# Substitutions in a minibinder against Thermocladium SRP19

The surface this binder covers on the signal recognition particle 19 kDa protein (SRP19) consists of an exposed face of β-strands, the loops beside it and the edge of a helix. It mixes aromatic and aliphatic side chains with many basic ones. The binder is a 79-residue miniprotein.

Target sequence: MRGLMRRNRLIVWRVNLAAIPRRRGRAVPKNLAIKDPSLEEIANAMRRLGLEPETHPEKRYPSLWFDESVNGYVSAVKSEDVKRRRILIEIARIIKTSREAEARS

Starting binder: MKINVEKVMDGISRLPENGILYYKFENGSLVAIMKDEFGFMAFLFSKYNDLLLESEPIEDEEEIKEKVREMIKIAEAAQ

Co-folded model of the target and the binder:
């Protein structure tokens, strides 16, 4: 039995999934980037992946001293076995699919 | 002021919840460290404000110290 367990807290910023340059904080491939992703879309995608998201709209991505927007992030505990990048890619795919489905309705 | 691991860790020890520390290097690189409710998050920016590195939340003091050491090394090497 382990004496201590490390927490695996996943933080997903809106910036991480956004259709912006990688140098500005995008963490998914360009073809998976989302135009203006919302925290609710991220949270809903996390729920479909079996996570329990917590939305934090007040958190500022520590971009530079002249941050002109509120970024916000969604957090969840993830399994140690699953890499952050893999989860980010799945979230982006779920959001794209959801937007496509709504556009058809 | 010279930026080294000891000075950054001293600043971290006094960082209030939701606070952010910024360390600007002579070459214009910037290390940002945020104390968040889920741990510390560290970011490295170039002199052009481009994101070079972003950490996951780090709760362990020795782990954040290693991340800080890594970022200082990269920051000093940046052009």
């Amino acid at each position: 039995m382990r004496g201590l367990m490390r927490r695996n807290r996943l933080i997903v910023w809106r910036v991480n999934l956004a259709a912006i340059p990688r140098r500005r904080g995008r963490a998914v491939p360009k073809n998976l980037a989302i135009k203006d992703p919302s925290l609710e879309e991220i949270a809903n995608a996390m729920r479909r992946l079996g996570l329990e998201p917590e939305t934090h709209p007040e958190k500022r991505y520590p971009s530079l001293w002249f941050d002109e927007s509120v970024n916000g992030y969604v957090s969840a505990v993830k399994s140690e076995d699953v890499k952050r990048r893999r989860i980010l890619i799945e979230i982006a795919r779920i959001i794209k699919t959801s937007r496509e489905a709504e556009a058809r309705s | 002021m010279k930026i080294n691991v000891e000075k950054v860790m001293d600043g971290i020890s006094r960082l209030p919840e939701n606070g952010i520390l910024y360390y600007k290097f002579e070459n214009g690189s910037l290390v940002a460290i945020m104390k968040d409710e889920f741990g510390f998050m560290a970011f490295l920016f170039s002199k052009y404000n481009d994101l070079l590195l972003e950490s996951e939340p780090i709760e362990d003091e020795e782990e954040i110290k290693e991340k800080v050491r890594e970022m200082i090394k990269i920051a000093e090497a940046a052009q």

All structures and effects on binding here come from computation, not from experiment. Every substitution is in the binder, and each mutant is compared with the parent sequence, the best design up to that point. Substitutions come in pairs, so their individual effects are uncertain.

## D36M and Y48P

D36M with Y48P is expected to reduce affinity. Binder D36, on strand 2, forms a salt bridge with target K59 and a hydrogen bond with target Y73. Methionine lies against target I11 and Y73 but replaces neither bond, and binder E37 also loses its bridge to K59. Loop position 48 has no lasting contact either way, so the lost polar bonds are the likelier cause.

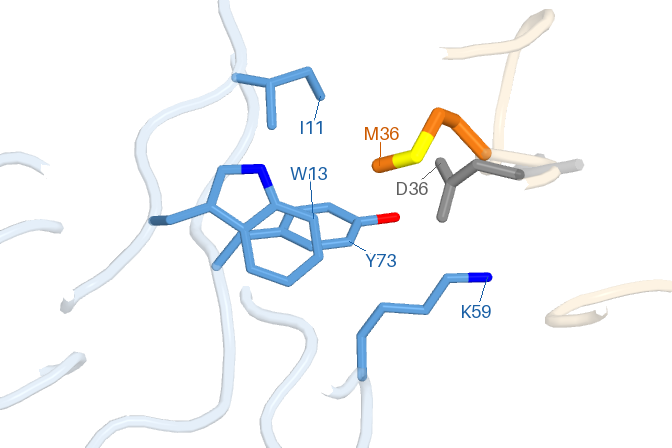
D36M near target I11, K59 and Y73, with the old side chain gray, the new one orange and target residues blue. Each close-up shows one of several predicted models, with close polar atoms joined by dashes; the discussion ignores those that don't recur across predictions.

## N18W and M41R

With N18W and M41R, computed binding goes down sharply, and the binder cannot be placed reliably. In the parent, N18 hydrogen-bonds to target K59 and M41 rests on target I11 and W13. A charge on that hydrophobic patch is plausibly costly, though the bulky tryptophan may contribute.

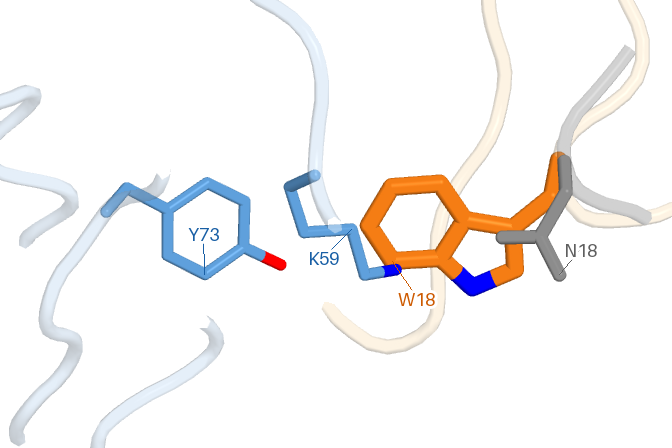
N18W laid onto the parent's pose, near target K59 and Y73.

## M34S and F38D

The M34S, F38D mutant comes out behind in the prediction. Serine gives up methionine's contact with target W13. In the binder's loop, aspartate trades the ring of F38 for a salt bridge to target R9 and hydrogen bonds to target H56, Y73 and S75, but sits near the like charge of target E54. The new bonds apparently do not repay that repulsion and the lost nonpolar surface.

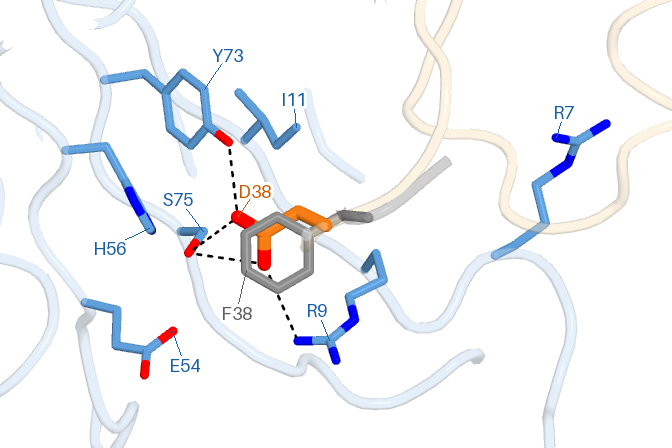
F38D among target R9, I11, E54, H56, Y73 and S75.

## F43W and D50P

F43W plus D50P is expected to reduce affinity greatly, leaving no dependable model of the complex. Binder F43, on strand 3, normally meets target Y61 and P62, while D50 pairs with target R23. Tryptophan may not fit, and proline both removes a charge and constrains the loop.

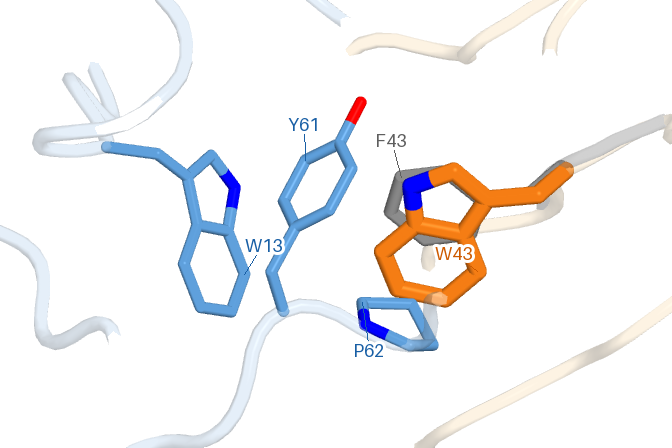
F43W superimposed on the parent's pose, near target W13, Y61 and P62.

## F43M and E63Y

Computed binding drops steeply for F43M with E63Y, and the binder's position is uncertain. Methionine lacks the flat ring that faces target Y61 and P62, and tyrosine cannot keep the salt bridge from the binder's second helix to target R6.

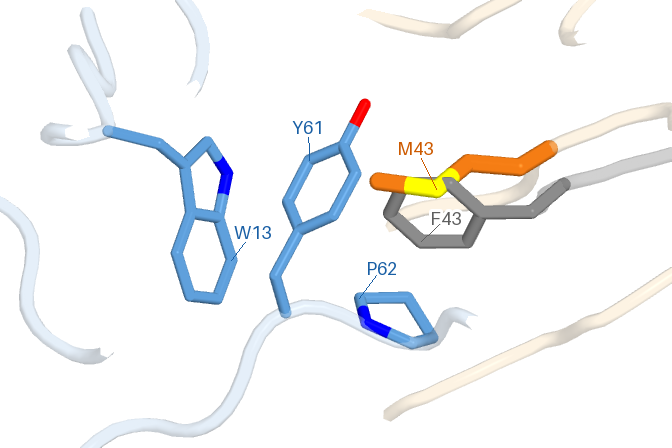
F43M beside target W13, Y61 and P62.

## N18F and E56D

N18F and E56D put the mutant behind in the prediction. Phenylalanine cannot make asparagine's hydrogen bond and only grazes target K59, while the shorter aspartate scarcely reaches target R84, which the glutamate lay against. Either loss could matter.

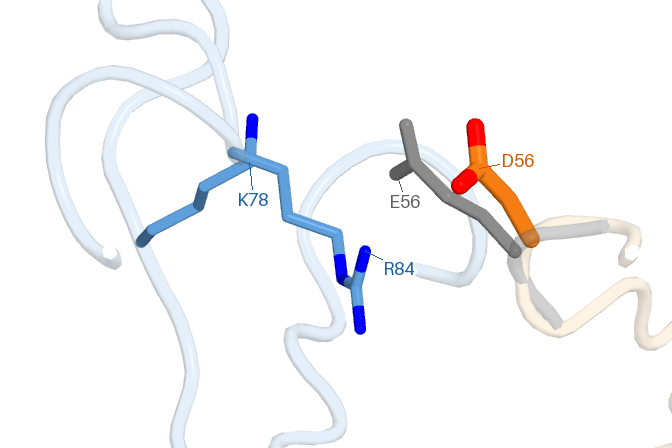
E56D near target K78 and R84.

## F43Y and E59D

For F43Y with E59D, computed binding falls a long way and no trustworthy pose emerges. Binder E59 has no stable contact to lose, which points suspicion at the hydroxyl added to the ring facing target Y61 and P62.

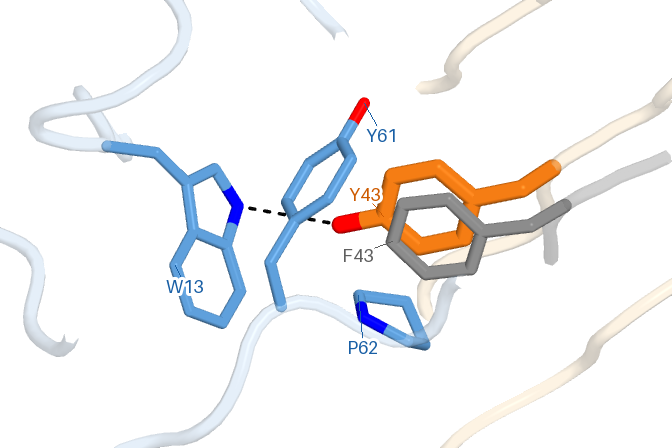
F43Y with target W13, Y61 and P62.

## E37M and F43N

The pair E37M and F43N comes out far behind in the prediction, without a reliable docked structure. Methionine removes a charge near target E54 but also a salt bridge to target K59. Small, polar asparagine is probably a poor cover for target Y61 and P62.

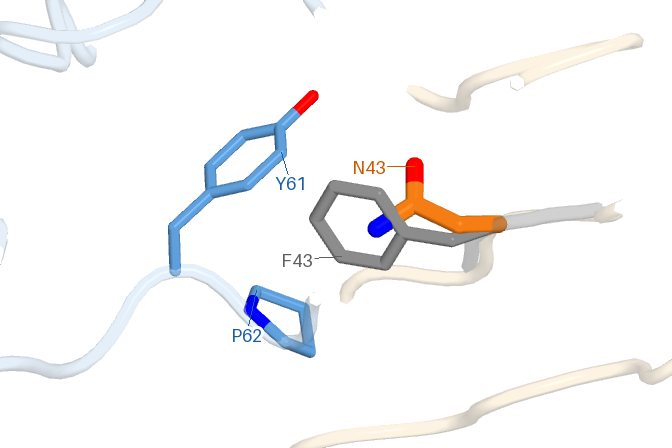
F43N laid onto the parent's pose, beside target Y61 and P62.

## E17K and L21Y

E17K with L21Y is expected to enhance affinity, and this mutant becomes the parent sequence. Neither position, in a loop and on strand 1, holds a contact with the target before or after. Elsewhere, binder E63 switches from target R6 to R7, N18 loses its bond to target K59, and D36 no longer lies against target Y73. These shifts do not explain the gain.

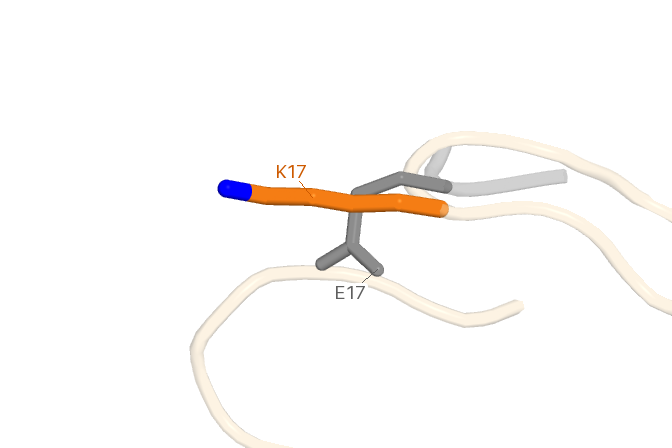
E17K, with no target residue close enough to draw.

## I20V and E54I

Computed binding goes down heavily with I20V and E54I. Binder E54, on strand 4, hydrogen-bonds to target N16 and Y61 and bridges to target R84. Isoleucine engages none of them, and binder E56 leaves R84 too. Valine at 20 forfeits only a faint touch on target P62, so losing hold of R84 and its surroundings may be the larger cost.

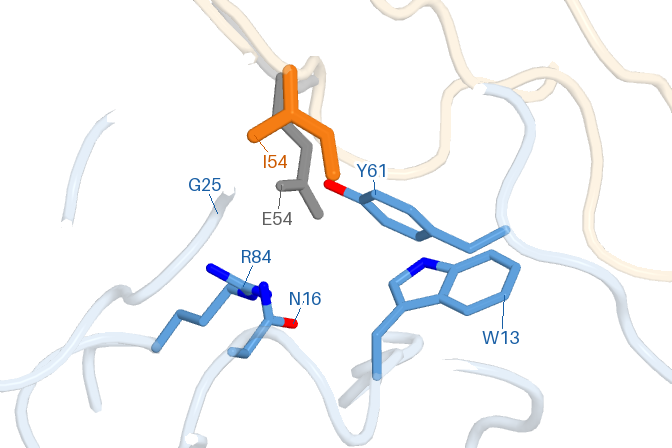
E54I near target N16, Y61 and R84.

## A32Y and M41V

A32Y together with M41V is expected to reduce affinity severely, and the pose is unresolved. Tyrosine adds bulk where alanine just brushes target P62, and valine may be too short to reach target I11 and W13 as methionine does.

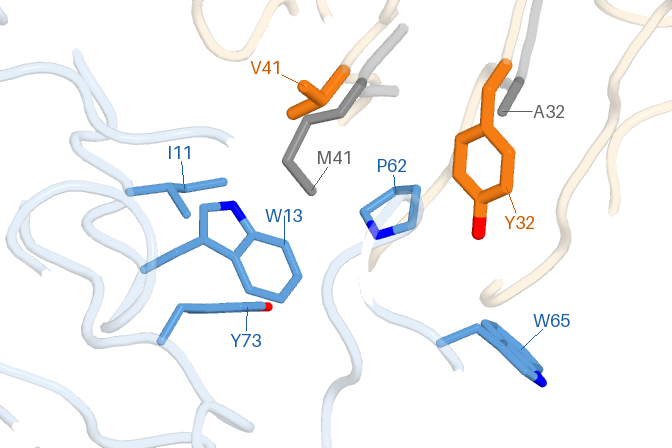
M41V and A32Y with target I11, W13, P62 and W65.

## A32W and D36L

The A32W, D36L mutant falls behind in the prediction. Tryptophan finds room against target P62 and W65, but leucine, though touching target Y73, loses aspartate's bonds to it and to K59. Binder F38 also slips off target H56 and S75. Again, a hydrophobic residue seems a poor exchange for D36.

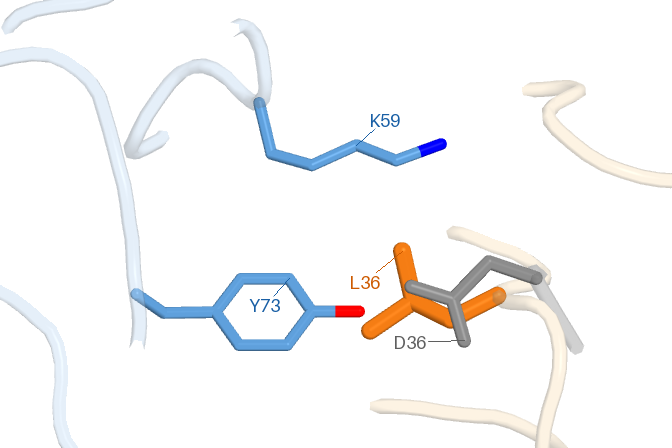
D36L beside target K59 and Y73.

## F45I and D50Y

F45I and D50Y send computed binding far down. Isoleucine still touches target P62 and S63, with a smaller side chain. Tyrosine lies along target R23 and R24 and hydrogen-bonds to R23, but loses aspartate's salt bridges to both. Reduced bulk and lost charge are both plausible causes.

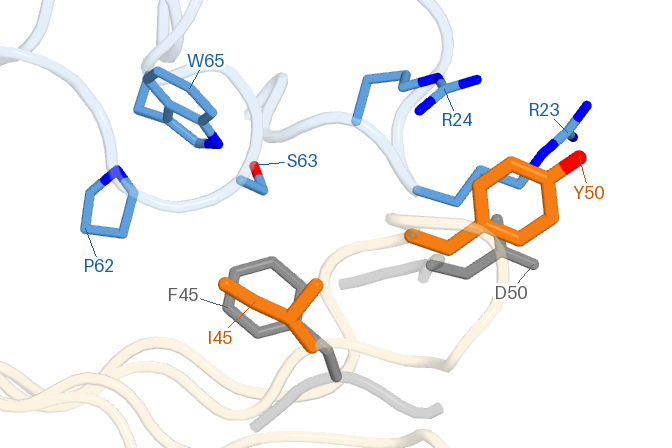
D50Y and F45I with target R23, R24, P62 and S63.

## D36S and E37N

Introducing D36S and E37N is expected to reduce affinity. Both salt bridges to target K59 vanish, and serine keeps only a marginal contact with target Y73. Both replacements are polar, suggesting that the negative charge itself matters here.

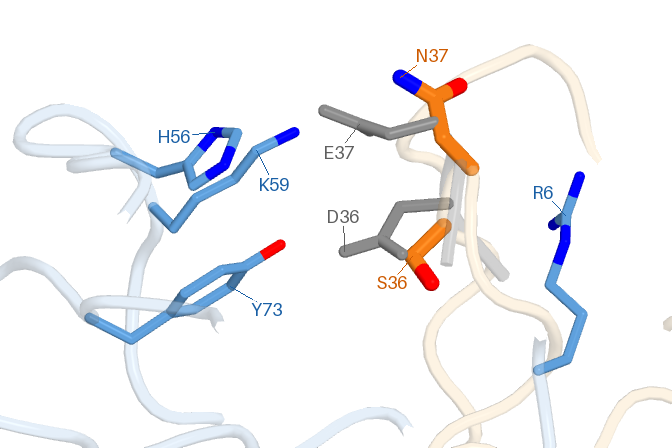
D36S and E37N near target H56, K59 and Y73.

## F38Y and P57V

With F38Y and P57V, computed binding goes up, and both are carried into the parent sequence. Tyrosine keeps the ring's contacts with target R9, I11, H56, Y73 and S75 and adds hydrogen bonds to target E54 and H56. Valine touches target R9 and I11, as proline did. The hydroxyl is the likelier contributor, since it adds polar bonds without sacrificing the ring or bringing a charge.

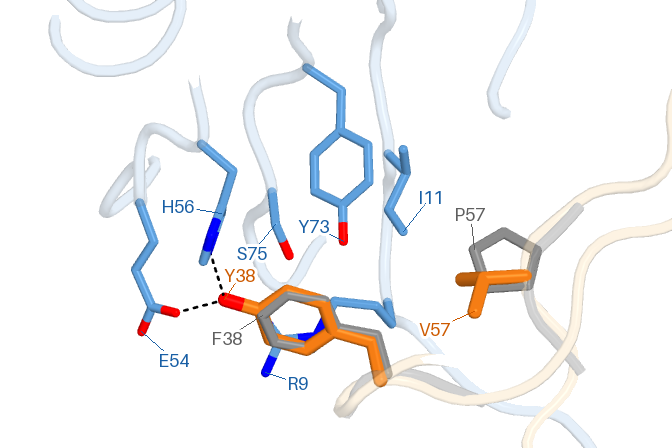
F38Y and P57V with target R9, I11, E54, H56, Y73 and S75.

## Y22W and F43Y

Y22W with F43Y lands far behind in the prediction. Tryptophan preserves the contact with target W65, and Y43 gains a hydrogen bond to target W13. However, binder M41 loses W13, and the bridges from binder D36 to target K59 and from D50 to target R23 break. The hydroxyl may disturb the surrounding fit, consistent with the earlier F43Y mutant.

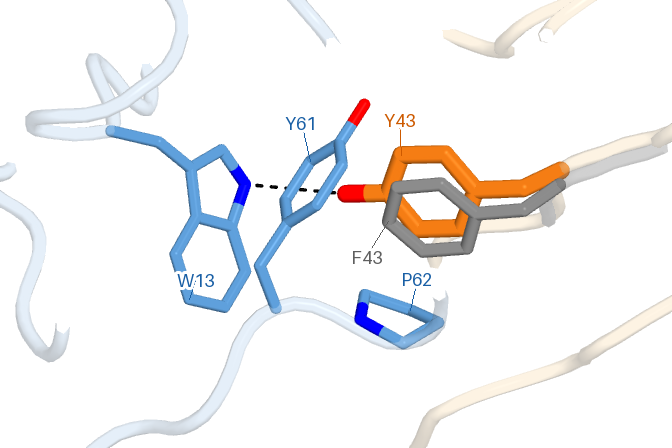
F43Y next to target W13, Y61 and P62.

## A32I and F43L

A large reduction in affinity is expected from A32I and F43L, with no convincing placement of the binder. Both positions face target P62. Leucine stays hydrophobic but lacks the ring, and branched isoleucine may fit awkwardly beside it.

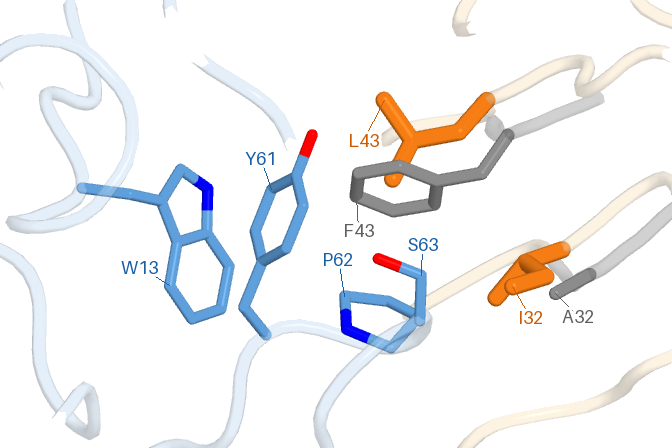
F43L and A32I near target W13, Y61, P62 and S63.

## F45L and E59Q

Computed binding declines steeply with F45L and E59Q. Leucine keeps target S63 but loses P62, as does binder I20, while glutamine merely skims target R6. Together with F45I, this suggests that position 45 benefits from a full aromatic ring.

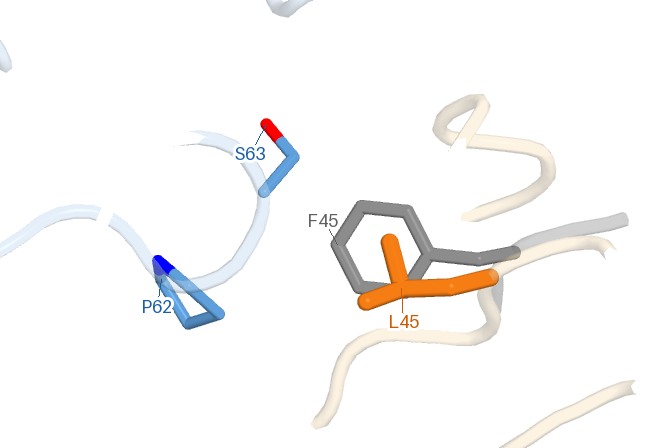
F45L beside target P62 and S63.

## Y22L and E54Y

The Y22L, E54Y mutant comes out ahead in the prediction and is kept. Leucine leaves target W65, which binder I20 now touches, and binder N18 regains its bond to target K59. Y54 gives up glutamate's hydrogen bonds and salt bridge but lies against target R84. Aromatic rings pair well with arginine, which may explain the contrast with isoleucine, although Y22L could share the credit.

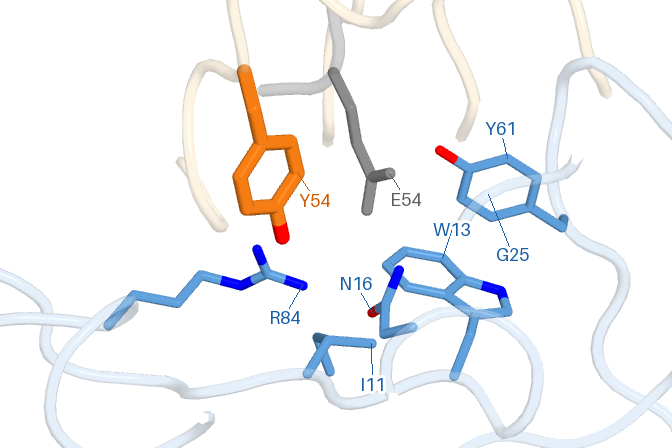
E54Y near target N16, Y61 and R84.

## What this target wants from a binder

The best design carries E17K, L21Y, Y22L, F38Y, E54Y and P57V. Its interface is modelled with confidence, and its computed binding is far above that of the start.

Final binder: MKINVEKVMDGISRLPKNGIYLYKFENGSLVAIMKDEYGFMAFLFSKYNDLLLYSEVIEDEEEIKEKVREMIKIAEAAQ

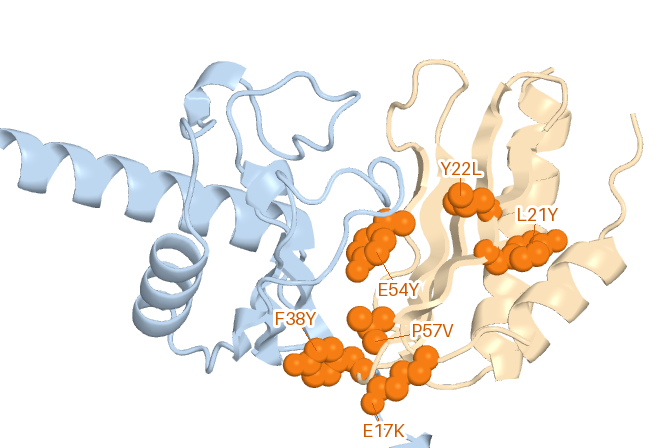
The final complex, with the target pale blue, the binder pale orange and side chains that differ from the start as orange spheres.

The predictions favor a hydrophobic center, with binder M34, M41, F43 and F45 covering target I11, W13, Y61 and P62. Every mutant that changes 41, 43 or 45 falls far behind, even with similar side chains, though always alongside a second substitution.

Around that center, they favor acids at binder 36 and 37 for target K59, and tyrosine at 38 to combine ring contacts with hydrogen bonds to target E54 and H56. Binder 54 appears to need a partner for target R84, such as tyrosine or glutamate.

The changes to avoid, on these predictions, are reshaping the central phenylalanines, placing charge on the hydrophobic patch, neutralizing D36, and putting bulky aromatics at binder 18. Extra contacts alone do not ensure better computed binding.